# A minibinder against glutaredoxin 4

The starting design is a 75-residue helical minibinder that lays its first two helices across its target, glutaredoxin 4 from Buchnera aphidicola subsp. Schizaphis graminum.

Target sequence: MNVIEKIERQIKDNIILIYMKGTPQSPSCGFSAQAVQALSICGEKFAYVDILENLDIRKELPRYANWPTFPQLWIKGELIGGCSIILEMLENGELKKIISNAVLNSK

Starting design: DEDEDDVMEPAFEFMASALGKEEFVKFERLFRKRNNPSAIAFIKRYAAKLARYEDEEGRRLIRRLIEILERRARQ

Co-folded model of the target and the binder:
Amino acid sequence: MNVIEKIERQIKDNIILIYMKGTPQSPSCGFSAQAVQALSICGEKFAYVDILENLDIRKELPRYANWPTFPQLWIKGELIGGCSIILEMLENGELKKIISNAVLNSK
Amino acid sequence: DEDEDDVMEPAFEFMASALGKEEFVKFERLFRKRNNPSAIAFIKRYAAKLARYEDEEGRRLIRRLIEILERRARQ
């Protein structure tokens, strides 16, 4: 399976998916740490991919997504944004709303 | 030897740190819409704030980012 097919399967198979540096338990950069903390506040389960352990994805996902940075939050196969957008959406209540709607409508 | 991918990530990270969340989100939205002329104008408008960090590598990355966006705007 090539890298693009791997990415497409990951975003299809996981309602809420964050690509990040490190893991939710041990983030490797401040941007990833803040994003995953914001996501955790929303109270729903989510999947993750540690791009430091997946260098093929690290190289190809920025091109695939037209988004050059990590973290990247994907919900129902759509890129939501990186750290700054995630934090803004947490502050204005939109992050919890989009996550709750995605979980409810995935059945 | 330095391709766009090696410039774009650290340039965005530098801008995020230098500008803060509220201002950097504005740039991100322009970039996401592929509105490269406006994204370039945004960078130039905040040039003095970006330069305050006295980071020669950051300044180099910003110059390279502008070049990349200018190239994309011609396409």

Every complex here is a computed model, and every binding outcome is a prediction rather than a measurement.

On binder helix 1, M8 and F12 rest against the target loop around P68, while E9 and E13 form salt bridges with target K21. On helix 2, binder V25, E28 and R32 cover a patch containing target W67, L79 and I85. Binder K21 and R29 pair with target E91 and E88, respectively.

Each candidate is made from, and compared with, the best design so far, called the working design.

## The two contact helices

With D1S and F12W, predicted association with the target deteriorates. Binder position 1 has no steady contact either way. On helix 1, W12 lies against target P68 and T69 as F12 did, and binder V25 gains target E88. The larger ring may fit this loop less well, though the contacts do not show why.

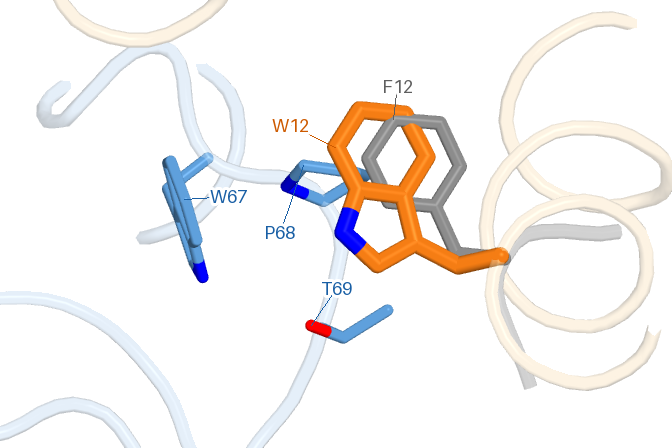
F12W beside target W67, P68 and T69, with the old side chain gray, the new one orange and target residues blue. Only one of the repeated predictions is pictured each time, with dashes for its possible hydrogen bonds; the text goes by what most predictions agree on, which may be fewer bonds.

The F24Y, R34K mutant is expected to bind less avidly than the working design. On helix 2, Y24 presses more closely on target S84, but the binder's loop residue K34 only grazes target N66, where arginine rested. Binder D3 gains a salt bridge to target R63, while binder E28 loses target I85. The lost packing may outweigh the gains.

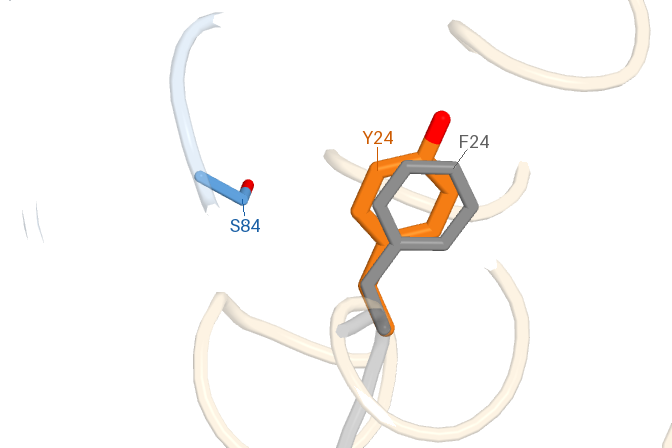
F24Y beside target S84.

The pair M8K and R32L is predicted to underperform the working design by a wide margin. Binder K8 still meets target P68, but brings a charge to a nonpolar ring. Binder L32 keeps target W67 while giving up target L79 and the hydrogen bonds to the L79 and I80 backbone. Despite gains elsewhere, binder E9 also loses its salt bridge to target R58. Either mutation could be responsible.

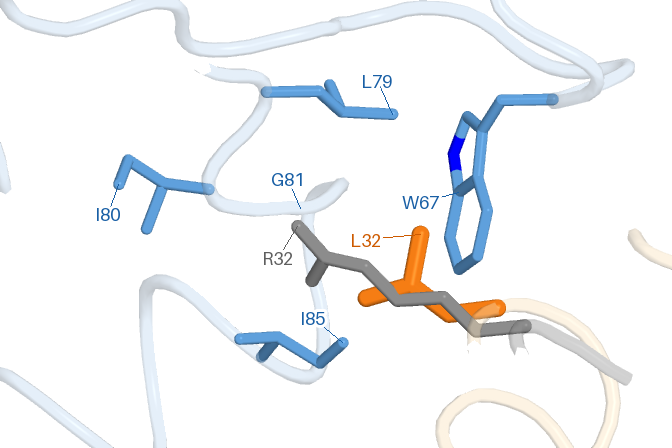
R32L among target W67, L79, I80, G81 and I85.

For the D3W, F12R, F31V variant, the prediction is much worse binding. It cannot be placed reliably on the target, so its contacts are unknown. Binder D3 had no steady partner, but binder F12 and F31 both leaned on target P68. Replacing those rings with a charged chain and a small branched one plausibly strips away the loop's nonpolar cover.

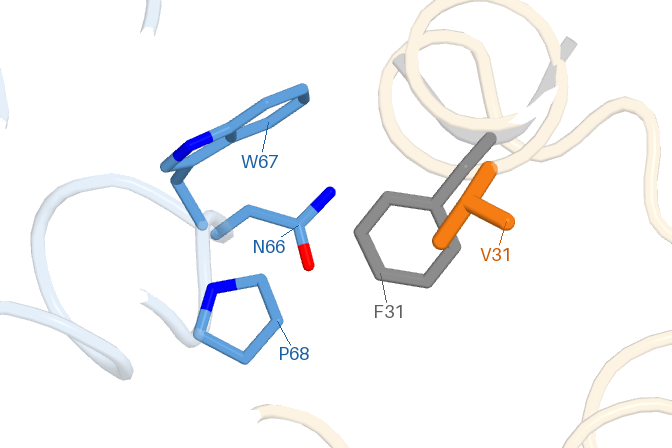
F31V, laid onto the earlier design's pose, near target N66, W67 and P68.

## Helix 1 and its charged neighbors

With F12K, E13D and V25A, modeled association deteriorates sharply, and again no dependable arrangement emerges. Lysine replaces the ring on target P68 and T69, aspartate shortens the reach toward target K21, and alanine offers less to target S84 and I85. Any of these could contribute.

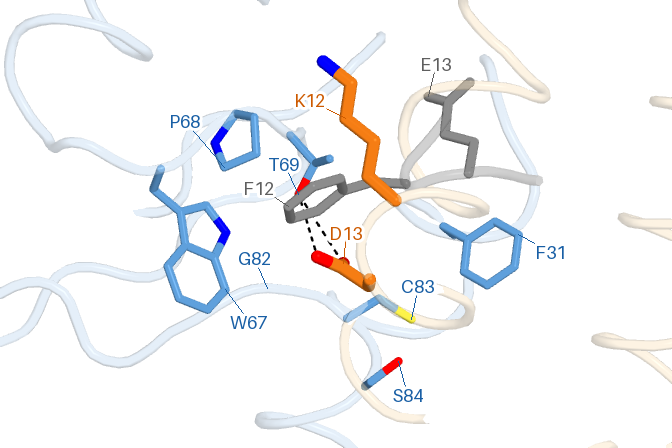
F12K and E13D with target residues including F31, W67, P68 and T69.

The E13L, R72L mutant is expected to bind far less avidly, and its placement is uncertain too. Binder E13 paired with target K21 and lay against target F31, whereas R72, on binder helix 4, only brushed target N66. Leucine cannot form a salt bridge, which makes E13L the likelier cause, although it is not tested alone.

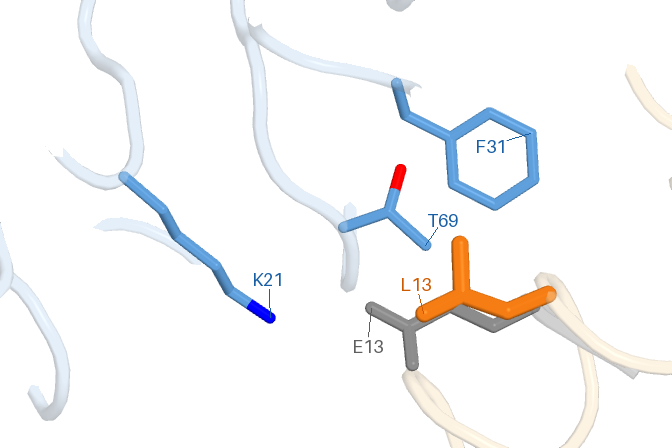
E13L near target K21, F31 and T69.

The pair D1S and D5T is predicted to outperform the working design. Binder S1 remains without a partner. On helix 1, T5 trades aspartate's salt bridge with target R63 for packing against target P62, a surface suited to threonine's methyl group. Binder F12 and F24 now reach target W67 and binder V25 reaches target E88, while binder F31 leaves target P68. The binder may be settling differently as a whole. Both mutations are carried forward.

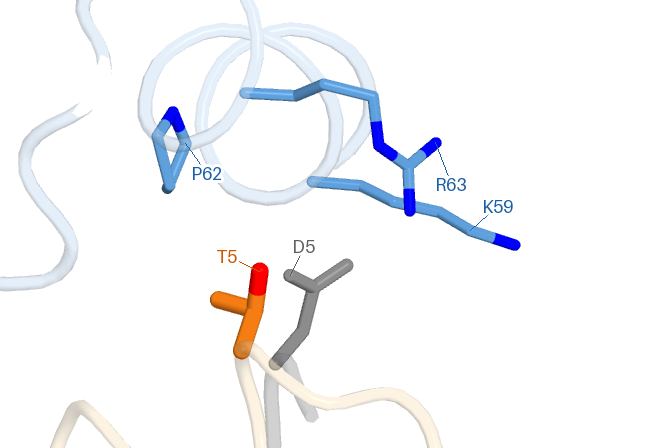
D5T beside target K59, P62 and R63.

## Along the target loop from N66 to T69

For the F31W, R32L, N36Y variant, the prediction is better binding. On helix 2, W31 keeps target W67 and hydrogen-bonds to the backbone of target N66, which a phenylalanine side chain cannot do. Binder L32 loses arginine's backbone hydrogen bonds but nestles against nonpolar target W67, L79 and I85. On helix 3, Y36 hydrogen-bonds to target N66 from a previously idle position.

These gains seem to outweigh losses along helix 1, including the bridge from binder E9 to target R58. All three mutations enter the working design. R32L fared very differently alongside M8K, so its own contribution remains unknown.

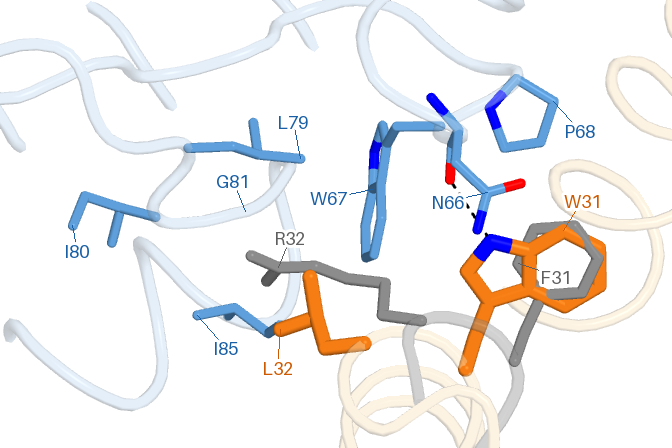
R32L and F31W with target residues including N66, W67, L79 and I85.

With E9Y and A16T, computed association weakens. Binder Y9 lies on target P68 and T69 but cannot keep the salt bridge to target K21, and binder E13 loses its bridge to that lysine too. Further along helix 1, T16 lacks alanine's faint touch on target F31. Aromatic packing appears to be a poor substitute for the charge pairs.

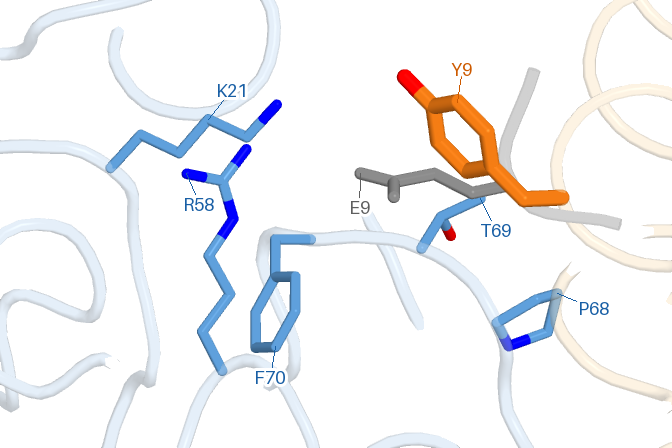
E9Y among target K21, R58, P68, T69 and F70.

The R34L, I40V mutant is expected to bind more avidly than the working design. In the binder's loop, L34 only skims target N66, where arginine made fuller contact, and position 40 on helix 3 has no steady partner before or after. Binder A16 regains target F31, but the contacts do not really explain the improvement. Both mutations are kept.

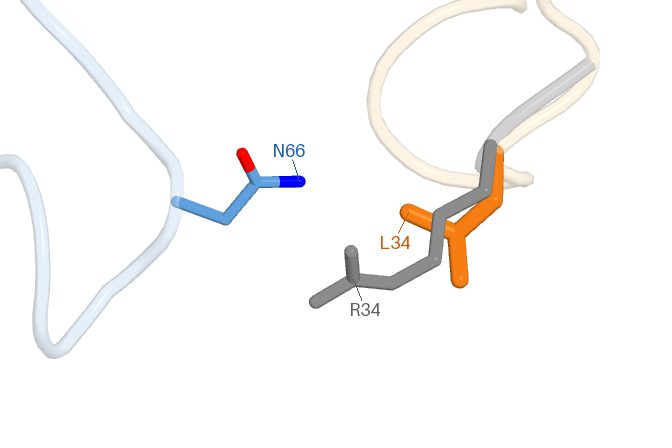
R34L beside target N66.

## The contact face and its surroundings

The pair E22K and I66T is predicted to match the working design. These binder positions, on helices 2 and 4, make no lasting target contact in either form, which may be why even a charge reversal is tolerated. Neither mutation is kept.

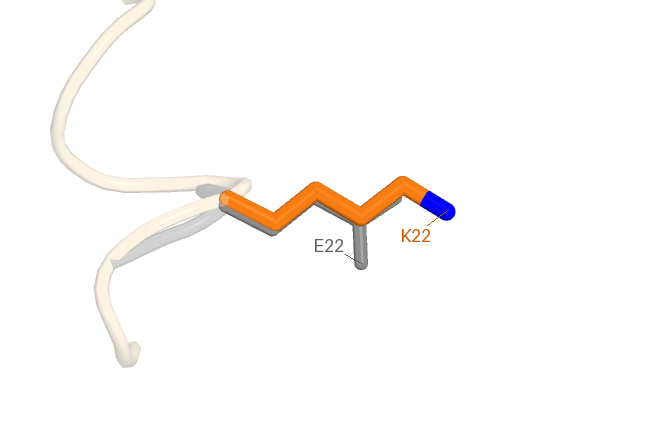
E22K, with no target residue close enough to draw.

For the F12W, A51N variant, the prediction is worse binding. Binder position 51, on helix 3, stays out of contact. Binder W12 adds target W67 to P68 and T69, but binder E9 loses target P68. The bulkier ring may disturb its neighbor's fit.

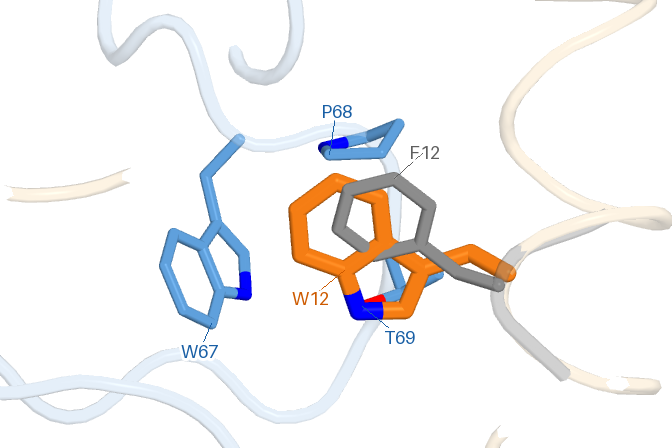
F12W against target W67, P68 and T69.

With F14L and E54L, modeled association seems to hold. Neither binder position, one on helix 1 and one in a loop, engages the target before or after. Binder W31 gains packing on target N66, and binder L32 on target I85, without evident benefit. The working design stays as it is.

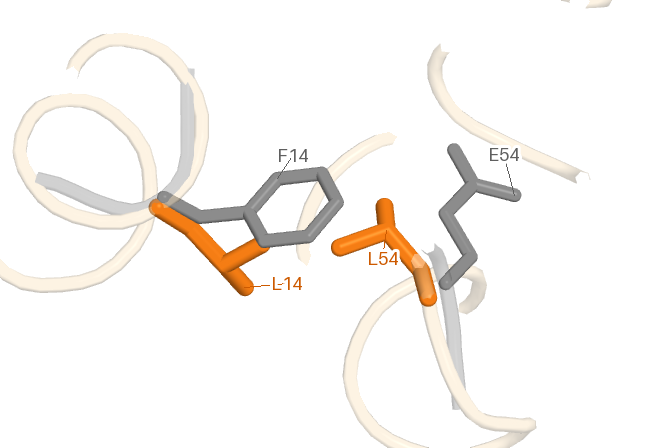
F14L and E54L, with no target residue near enough to show.

The E28L, R72W mutant is expected to bind far less avidly. On helix 2, L28 retains target W67 and I85. Binder R72 hydrogen-bonds to target N66 in the working design, whereas W72 merely rests against it. Across the interface, binder E9 loses target P68, binder E13 its bridge to target K21, and binder A16 its contact with target F31. This suggests that the mutations unsettle helix 1 from a distance.

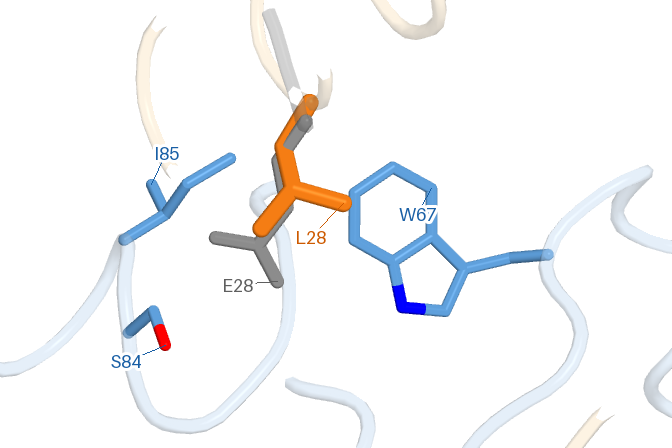
E28L beside target W67, S84 and I85.

The set F12W, A16H and R45K is predicted to underperform the working design. Binder W12 again adds target W67. Binder H16 keeps target F31, reaches target C83 and hydrogen-bonds to target S84, while position 45 on helix 3 stays uninvolved. The added contacts do not explain the decline, though crowding or the cost of burying a polar ring might.

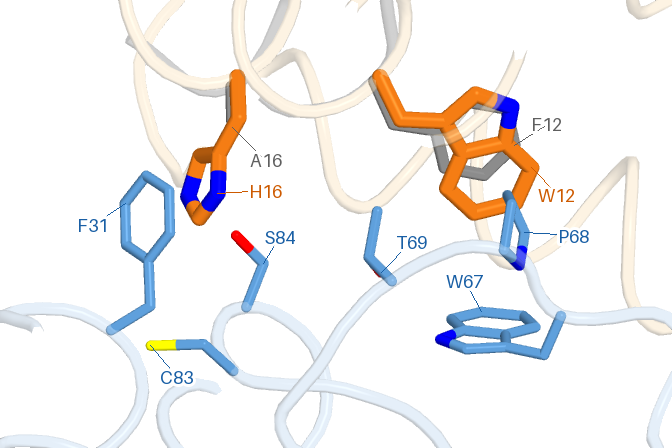
F12W and A16H with target F31, W67, P68, T69, C83 and S84.

For the F12W, S38K, A47S variant, computed binding is worse. Neither helix 3 position holds the target before or after. Binder W12 picks up target W67, and binder E9 again loses target P68. F12W never appears alone, but every candidate containing it falls behind, which suggests that tryptophan is too large here.

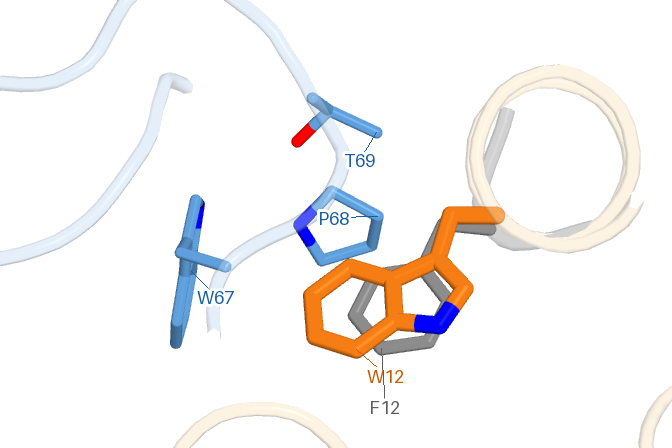
F12W next to target W67, P68 and T69.

## What this target wants from a binder

The best design overall carries D1S, D5T, F31W, R32L, R34L, N36Y and I40V. It is predicted to bind far better than the starting design, and its interface is modeled with confidence.

Final design: SEDETDVMEPAFEFMASALGKEEFVKFERLWLKLNYPSAVAFIKRYAAKLARYEDEEGRRLIRRLIEILERRARQ

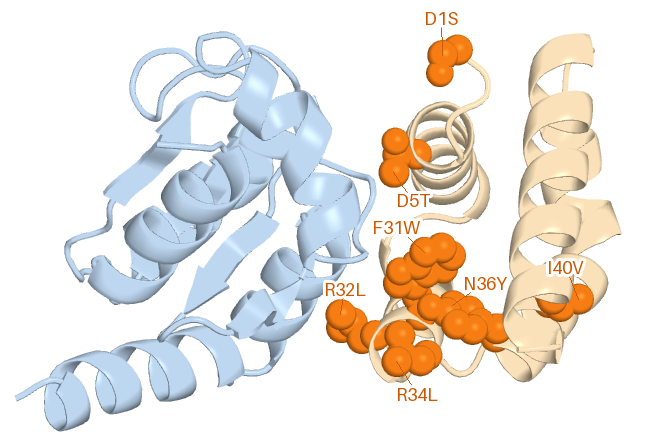
The final complex, with the target pale blue, the binder pale orange and side chains that differ from the start as orange spheres.

On binder helix 1, the predictions favor small T5 against target P62, nonpolar M8 and F12 over target P68, and compact A16 beside target F31. They also favor glutamates at binder positions 9 and 13, both reaching target K21.

On helix 2, the favored design covers the target's W67 and I85 patch with V25, E28 and L32, and pairs binder K21 and R29 with target E91 and E88. Around target N66, it uses large side chains that can donate hydrogen bonds: binder W31, Y36 and R72.

The predictions disfavor candidates that put a positive charge at binder position 8 or 12, enlarge F12 to tryptophan, or replace E9, E13 or R72, as well as the one that replaces E28. Because the mutations come in groups, these preferences are inferences. Added contacts alone do not assure better predicted binding, especially when the salt bridges to target K21 are lost.